# Editing an antibody Fv against ribonuclease P protein

The target is the protein component of ribonuclease P from Clostridia.

Target sequence: MLTRVRRITASKDFRRVYRAGHKVSGKLLKLYHLVNQQPYTRFGYSISKKVGKAVKRNRLKRRLREICRQHLASFHPGLDVVIVAREQAVEAPYEELEKEVLNLGRWGKILVNRESEIID

Starting Fv, numbered sequentially along each chain: VH: EVQLVQSGAEVKKPGSSVKVSCKASGGIFSNYAYSWVRQAPGQGLEWMGVIIPLWDYTNYAQKFQGRVTITADESTSTAYMELSSLRSEDTAVYYCARSRGSPARFYAIGYWGQGTLVTVSS VL: NFMLTQPHSVSESPGKTVTISCTRSSGSIGRHLVQWYQQRPGSAPTTVIYDNNKRASGVPDRFSGSIDSSSNSASLTISGLKTEDEADYYCQSVGDYDEGIVFGGGTKLTVL

Co-folded model of the target and the binder:
Amino acid sequence: MLTRVRRITASKDFRRVYRAGHKVSGKLLKLYHLVNQQPYTRFGYSISKKVGKAVKRNRLKRRLREICRQHLASFHPGLDVVIVAREQAVEAPYEELEKEVLNLGRWGKILVNRESEIID
Amino acid sequence: EVQLVQSGAEVKKPGSSVKVSCKASGGIFSNYAYSWVRQAPGQGLEWMGVIIPLWDYTNYAQKFQGRVTITADESTSTAYMELSSLRSEDTAVYYCARSRGSPARFYAIGYWGQGTLVTVSS
Amino acid sequence: NFMLTQPHSVSESPGKTVTISCTRSSGSIGRHLVQWYQQRPGSAPTTVIYDNNKRASGVPDRFSGSIDSSSNSASLTISGLKTEDEADYYCQSVGDYDEGIVFGGGTKLTVL
């Protein structure tokens, strides 16, 4: 329950994030983010066919989903976040994927820090 | 203590523009979201738009898209709303409103300014 | 976009309980959080309830908010009604993405 990750599933929602969102790029992944005005963050994963065969793409998607699930509490709520895999991501170690997801989140300034708990 | 102090009442002619200010105190200015809400005489509340400075985010109600501009100046702790091409039906009290400056929280308004009456008449 | 529909007016006697409804026209009421605002004549609104059912600072515990998914509505309930509760009450929610903050039409509460 507390670890439930919500997903972006509709094609129109992916297109909106690409069109209107902010982009941060790394060696293995690209990350797009857009305010969604909901109390929770949603994650979408985009892994093109050129990254590899279906078995490898499905494995990579599962690993990215697990990384986002493990670190859900680190992300600000209220965002649509799309993670786009580069070709180098398919053979990358899990720990390198994890590090890059967090680095992109930090560079995109979408990670919660302790000072973000300040009053209103 | 939190205060949102708005600029004074204005009388405007049709076709002109108005820019209402909202000086905020209490907390770090850029950590909050600032909405503008108007109320025509005898009518309900109507949201016009919001700015969330830290997220580089603005959103305008469709009705006002193209006529409204909402800005924020951290150096003076002041938010602004400018409405152009004024018509008589734009006569209203304009409120600024403050909420937490995050994507998931900006819609829960915590504090309201005193309101600014804008009268549009020929 | 969606609308929030409230009764135009409600009235009740001091000491009694009143409930003001707020029905969402499209999309689920439970997908977004609902706020309630009080506005006395000649005054700016003040927040009474946020996040469906949380009271703003200084708001008496006789004010409560709730959500009913089956009727796709939110409710503000005021028990132990007092004459100072006489005001206009607005519910408010938010839409997806480019859709912004939406207020209900408002309810005039008269305390007789």
């Amino acid at each position: 329950m507390l670890t439930r990750v919500r997903r972006i599933t509709a094609s129109k929602d992916f297109r909106r994030v690409y069109r209107a969102g902010h982009k941060v790029s790394g060696k293995l992944l690209k990350l797009y983010h857009l305010v969604n005005q909901q109390p929770y963050t949603r994650f979408g994963y985009s892994i093109s066919k050129k990254v590899g065969k279906a078995v490898k793409r499905n494995r990579l998607k599962r690993r990215l989903r697990e990384i986002c699930r493990q670190h859900l509490a680190s992300f600000h709520p209220g965002l649509d976040v799309v993670i786009v895999a580069r070709e180098q991501a398919v053979e990358a170690p899990y720990e390198e994927l994890e590090k890059e997801v967090l680095n992109l989140g930090r560079w995109g300034k979408i990670l919660v820090n302790r000072e973000s708990e300040i009053i209103d | 203590e939190v205060q949102l102090v708005q600029s004074g009442a204005e009388v405007k002619k049709p076709g002109s523009s108005v820019k209402v200010s909202c000086k905020a105190s209490g907390g770090i200015f850029s950590n909050y979201a600032y909405s503008w809400v108007r109320q025509a005489p005898g009518q309900g509340l109507e949201w016009m738009g919001v700015i969330i400075p830290l997220w580089d985010y603005t959103n305008y109600a469709q009705k006002f898209q193209g006529r409204v501009t909402i800005t924020a100046d951290e150096s003076t702790s002041t938010a602004y709303m400018e409405l152009s091409s004024l018509r008589s039906e734009d006569t209203a009290v304009y409120y600024c409103a403050r909420s937490r400056g995050s994507p998931a929280r900006f819609y829960a308004i915590g504090y309201w300014g005193q309101g600014t009456l804008v009268t549009v008449s020929s | 976009n969606f609308m929030l529909t409230q009764p135009h007016s409600v009235s009740e006697s001091p000491g009694k309980t009143v409930t003001i409804s707020c029905t969402r026209s499209s999309g689920s009421i439970g997908r977004h959080l609902v706020q309630w605002y009080q506005q006395r004549p000649g005054s700016a609104p003040t927040t009474v309830i946020y996040d469906n059912n949380k009271r703003a600072s200084g708001v008496p515990d006789r004010f409560s908010g709730s959500i009913d998914s089956s009727s796709n509505s939110a409710s503000l309930t005021i028990s132990g009604l007092k004459t100072e509760d006489e005001a206009d009450y607005y519910c408010q929610s938010v839409g997806d993405y480019d859709e912004g903050i939406v207020f209900g039409g408002g309810t005039k509460l008269t305390v007789l």

All structures and binding effects are computed predictions, not measurements.

## CDR-H3 and the VL loops

Round 1. The VH A104S/VL V94N variant is predicted to bind worse than the starting design, which remains the reference. There, VH A104 lies against target P39 and P77, and VL V94 against target Q37. The variant cannot be placed reliably; burying polar groups at these sites may be costly.

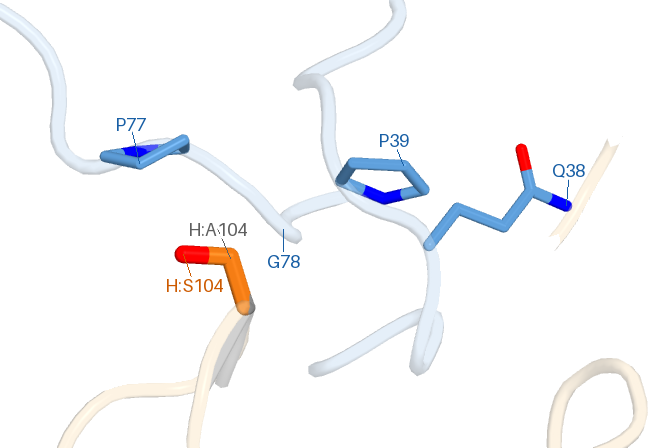
VH A104S near target P39 and P77, with the old side chain gray, the new one orange and target residues blue. Dashes in these pictures mark polar contacts in a single prediction; the text counts only contacts that most of the models share.

Round 2. Versus the reference, VL R31L/Y97F is expected to bind worse. VL R31 only grazes the target, whereas VL Y97 hydrogen-bonds to target D13 and R42. Loss of the tyrosine hydroxyl is a plausible cause, though the variant's pose is too uncertain to confirm it.

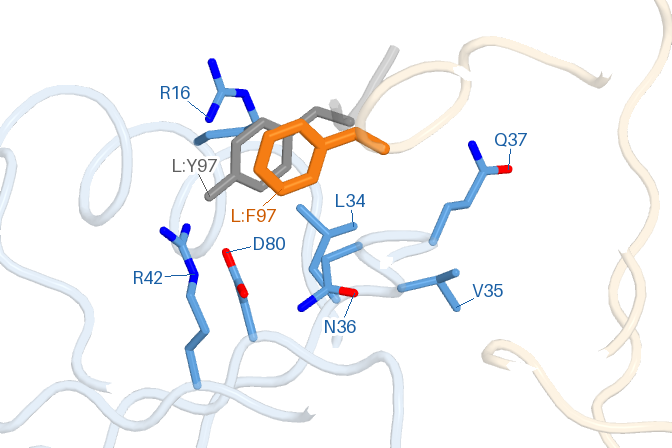
VL Y97F among target R16, N36, Q37, R42 and D80.

Round 3. The modelled interface after VH P103W/VL N53S is plausibly far more stable. VH P103 touches target V35, G78 and L79; the tryptophan covers V35, L79 and I110. The pose shifts: VH W55 leaves target H76, L79 and I110 for H22 and H33, and VH L54 meets target K109.

The indole may suit this hydrophobic patch, but its effect is not isolated, even though VL position 53 makes no lasting contact with either side chain. Both edits enter the reference.

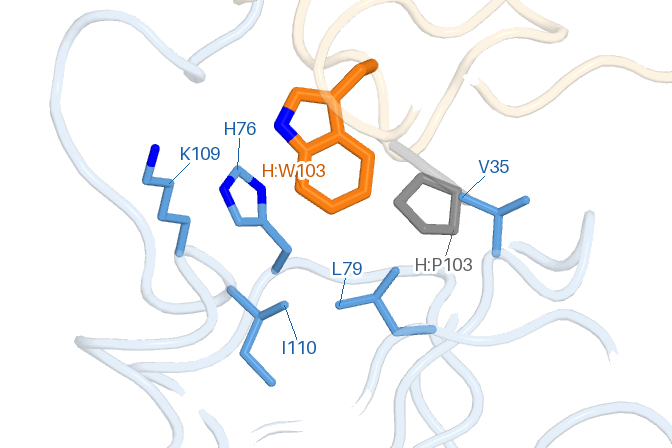
VH P103W near target V35, L79 and I110, with the old binder laid onto the new pose.

Round 4. The VH R100V/VL E99D variant's predicted grip is looser than before, so the reference stands. Valine gives up the salt bridge from VH R100 to target D120 and hardly reaches that residue. VL D99 lacks the backbone hydrogen bond that E99 makes to target Q37. Either loss could matter.

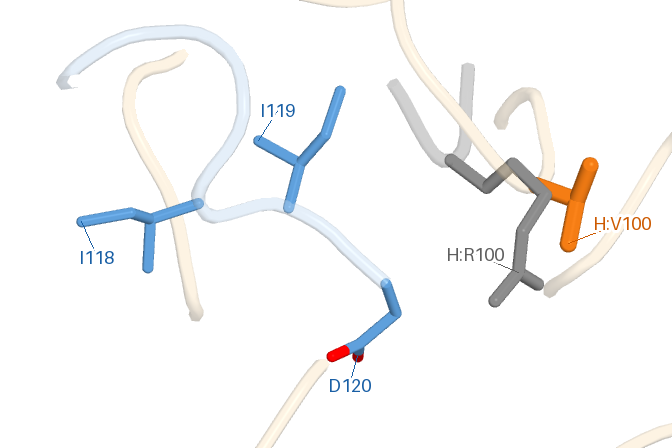
VH R100V beside target I118, I119 and D120.

Round 5. Following VL L33Y/D98E, the complex shows severely impaired predicted binding. VL L33 rests on target P39, while VL D98 has no steady partner in this reference. Tyrosine may be too bulky beside the proline, but there is no dependable structure of the variant to check.

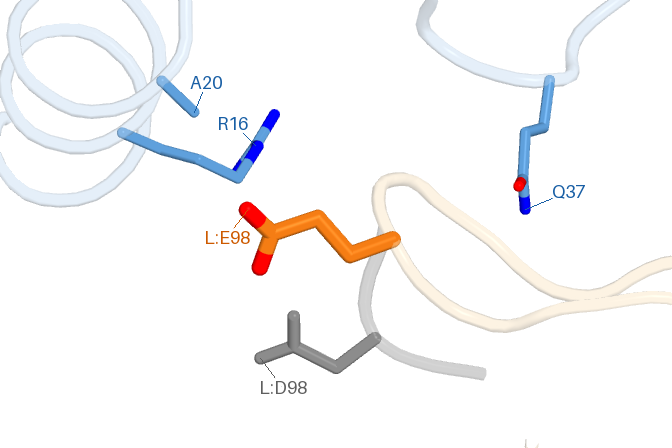
VL D98E near target R16, A20 and Q37.

## CDR-H2 and the residues around target V35 and Q37

Round 6. The VH I52W/VL H32T variant is predicted to bind far worse, and its position on the target is unresolved. VH I52 contacts target V35, while VL H32 lies against target Q38 and hydrogen-bonds to the Q37 backbone. Tryptophan may crowd the first site, and threonine may be too short for the second.

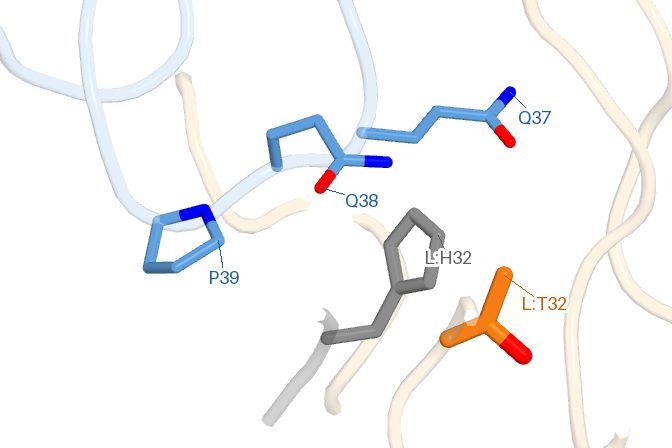
VL H32T beside target Q37, Q38 and P39.

Round 7. Versus the reference, VH F106I/VL Y97F is expected to bind far worse. VH F106 spans target V35 and Q37, and VL Y97 now hydrogen-bonds to target D80. No clear binding mode emerges. Removing the hydroxyl again accompanies a decline, though losing the flat VH ring could also contribute.

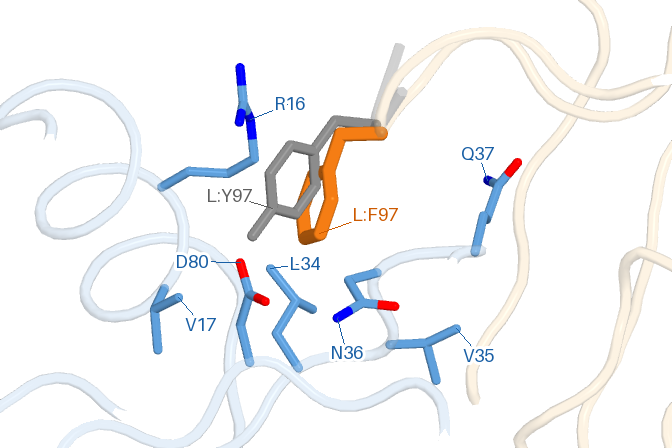
VL Y97F among target R16, L34, Q37 and D80.

Round 8. The computed interface after VH L54K/Y57K is plausibly less stable. VH K54 still touches target K109, bringing like charges together. VH K57 trades the tyrosine's packing against target L34 and V35 for a hydrogen bond to the A20 backbone, and VH N59 loses its bond to target Q37. Repulsion and lost contacts may outweigh the gains.

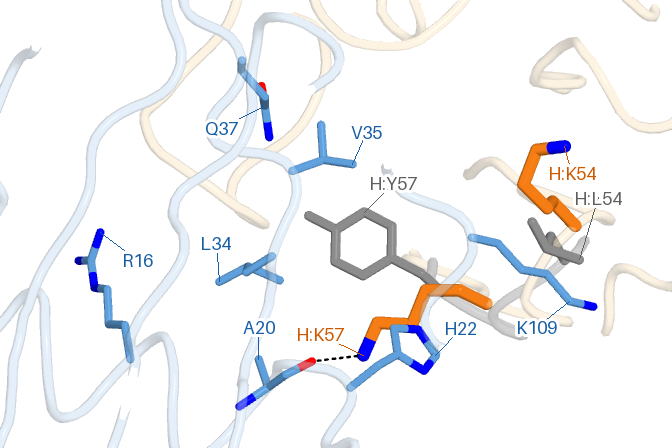
VH L54K/Y57K with target A20, L34, V35, Q37 and K109.

Round 9. The VH I52R/Y107R variant's predicted grip is far looser than before, with no trustworthy pose. In the reference, VH I52 sits against target V35 and VH Y107 against target Q37. Long, charged arginines probably fit these packing sites poorly, especially on a target already rich in basic residues.

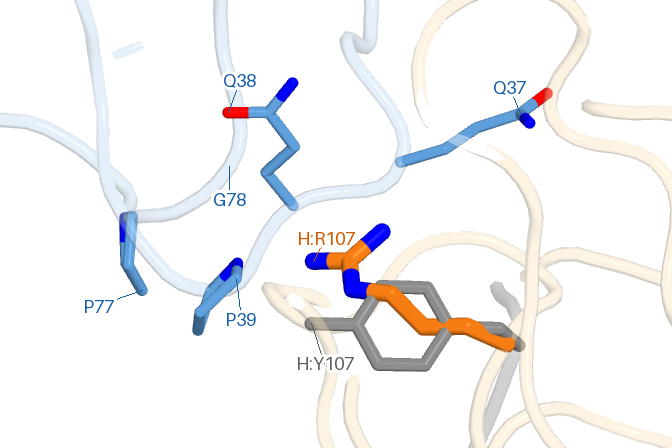
VH Y107R near target Q37, Q38 and P39, with the variant laid onto the earlier design's pose.

Round 10. Following VH W103M/F106V, the complex shows greatly impaired computed binding. Both original rings touch target V35, with VH W103 extending to target L79 and I110, and VH F106 to target Q37. Smaller side chains may leave gaps here, although the new contacts cannot be assigned.

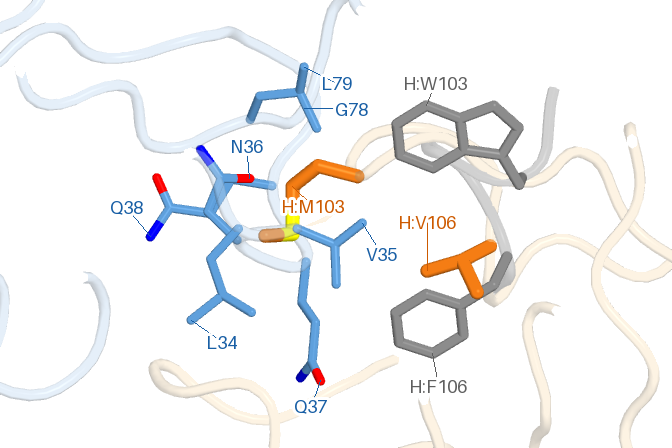
VH W103M/F106V near target V35, Q37 and L79, with the variant laid onto the earlier design's pose.

Round 11. The VH W55N/VL R31Q variant is predicted to bind about equally well and is not carried forward. VH W55 touches target H22, H33, G108 and K109; asparagine keeps to H22 and adds a backbone hydrogen bond there. That bond may offset the lost packing, or the indole may contribute little in this pose. VL position 31 stays peripheral.

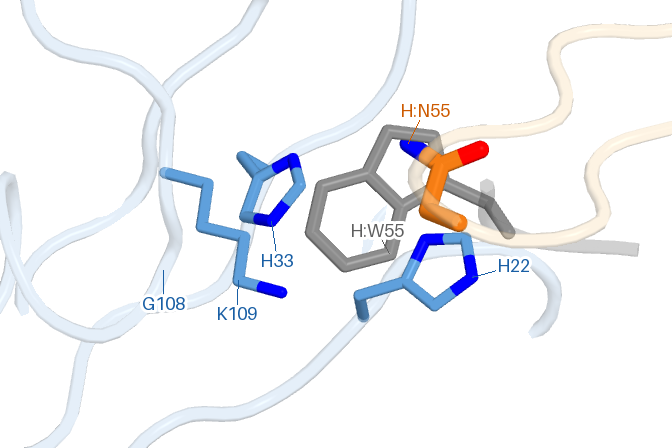
VH W55N with target H22, H33, G108 and K109.

Round 12. Versus the reference, still the round 3 design, VH F106L/VL Y97W is expected to bind far worse. Leucine removes the ring over target V35 and Q37. Tryptophan adds bulk beside target R16 and L34 and lacks the hydroxyl suited to target D80. Either change could explain why the variant finds no convincing placement.

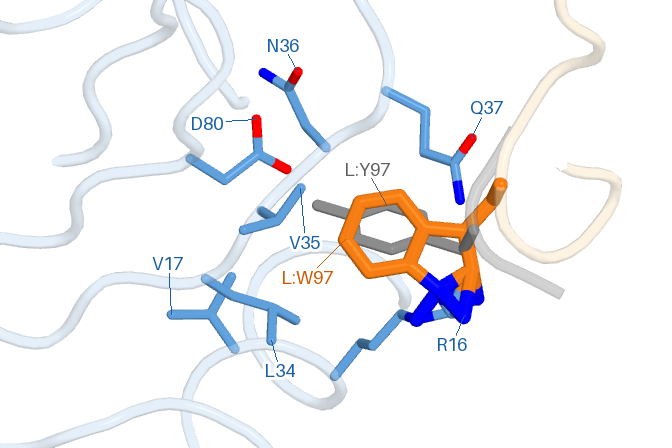
VL Y97W among target R16, L34, Q37 and D80.

## CDR-H3, target H76 and the target's C-terminus

Round 13. The modelled interface after VH A33G/W103P is plausibly more stable, and this variant becomes the reference. The restored proline touches target H76, while VH W55 takes up target V35 and L79, vacated by VH W103. VH R100 loses its salt bridge to target D120.

VH position 33 has no steady target contact before or after, so glycine may act by letting neighbouring loops settle differently. Alongside round 3, this suggests that the hydrophobic patch accepts a tryptophan from either loop.

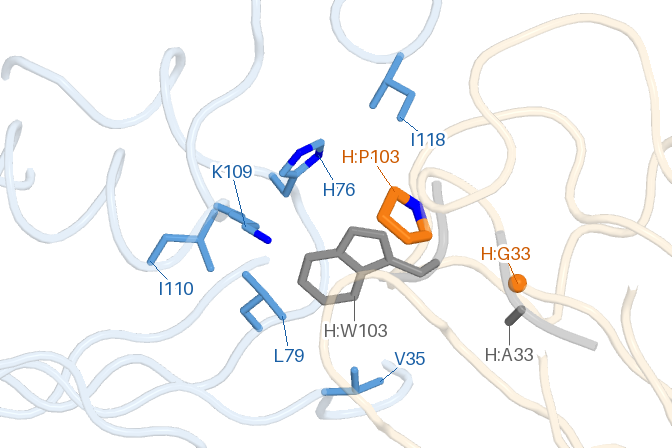
VH A33G/W103P with target V35, H76, L79 and I110.

Round 14. The VH R100V/VL A56P variant's predicted grip is tighter than before, and both edits join the reference. VH R100 has no stable partner going into this round, whereas valine packs against target D120. VL P56 brushes the same residue, where alanine makes no steady contact. Unlike in round 4, the valine costs no salt bridge, which may explain the reversal, although the accompanying VL edit also differs.

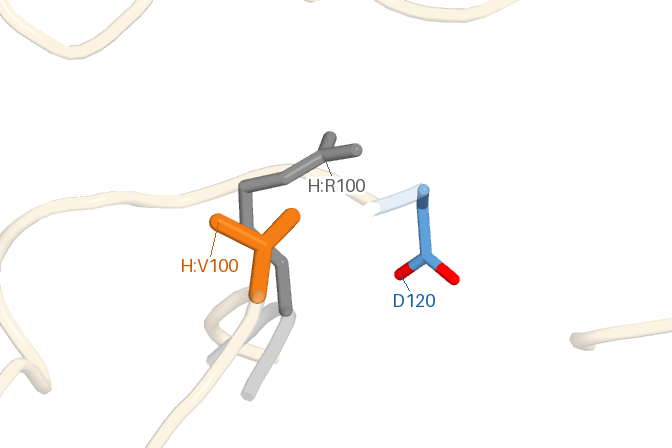
VH R100V beside target D120.

Round 15. Following VH P103N/VL H32T, the complex shows severely impaired predicted binding, and the reference stands. VH P103 rests on target H76, and VL H32 hydrogen-bonds to the target Q37 backbone. The variant's pose is uncertain, but asparagine may relax a loop shape that proline holds, and threonine may forfeit the bond, as suspected in round 6.

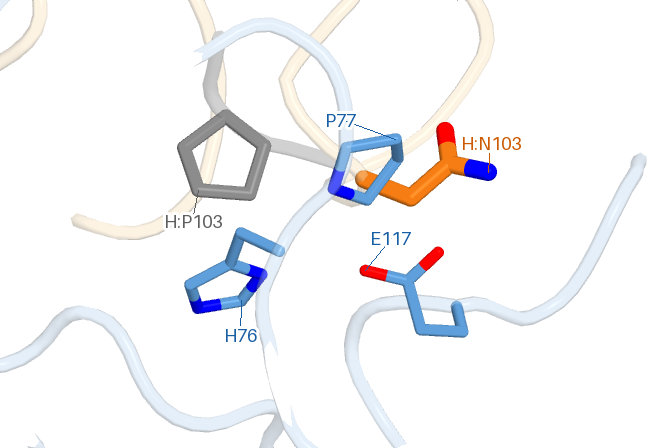
VH P103N near target H76, P77 and E117, with the variant laid onto the earlier design's pose.

## The whole interface

The best design comes from round 14 and is predicted to bind far better than the start. It carries VH A33G/R100V and VL N53S/A56P, with VH position 103 back at proline.

Final sequence: VH: EVQLVQSGAEVKKPGSSVKVSCKASGGIFSNYGYSWVRQAPGQGLEWMGVIIPLWDYTNYAQKFQGRVTITADESTSTAYMELSSLRSEDTAVYYCARSVGSPARFYAIGYWGQGTLVTVSS VL: NFMLTQPHSVSESPGKTVTISCTRSSGSIGRHLVQWYQQRPGSAPTTVIYDNSKRPSGVPDRFSGSIDSSSNSASLTISGLKTEDEADYYCQSVGDYDEGIVFGGGTKLTVL

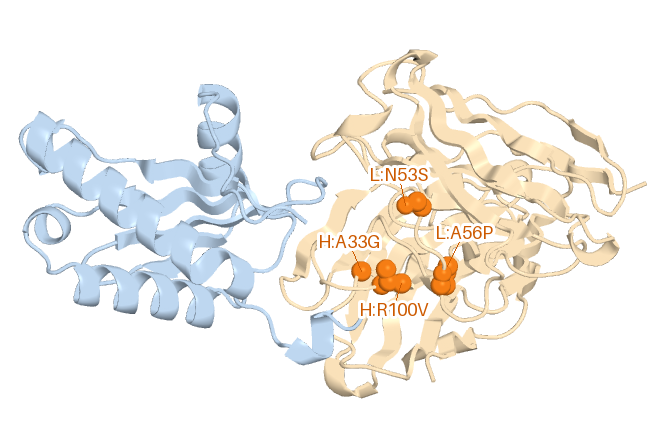
The final complex, with the target pale blue, the binder pale orange and side chains that differ from the start as orange spheres.

The predictions favor a binder that surrounds target Q37 with hydrogen bonds and close packing. VH Y57 and N59, VL H32 and the backbone at VL G95 and Y97 supply the bonds, while VH F106 and Y107 and VL V94 supply the packing. Tyrosine appears preferred at VL 97, where it also bonds to target R42 and D80.

They also favor nonpolar cover for target V35, L79 and I110, led by a tryptophan, here VH W55, with VH Y57, A104 and F106 alongside. At the edges, VL L33 meets target P39, VH P103 meets target H76, and VH V100 meets target D120. The preferred side chains at VH 100 and 103 seem to depend on their neighbours and the pose.

The predictions disfavor positive charges at VH 52, 54, 57 and 107, aliphatic replacements for VH F106, threonine at VL 32, extra bulk at VH 52 or VL 33, and polar replacements at VH 103, VH 104 and VL 94. Because the edits come in pairs, each of these single-position preferences remains an inference.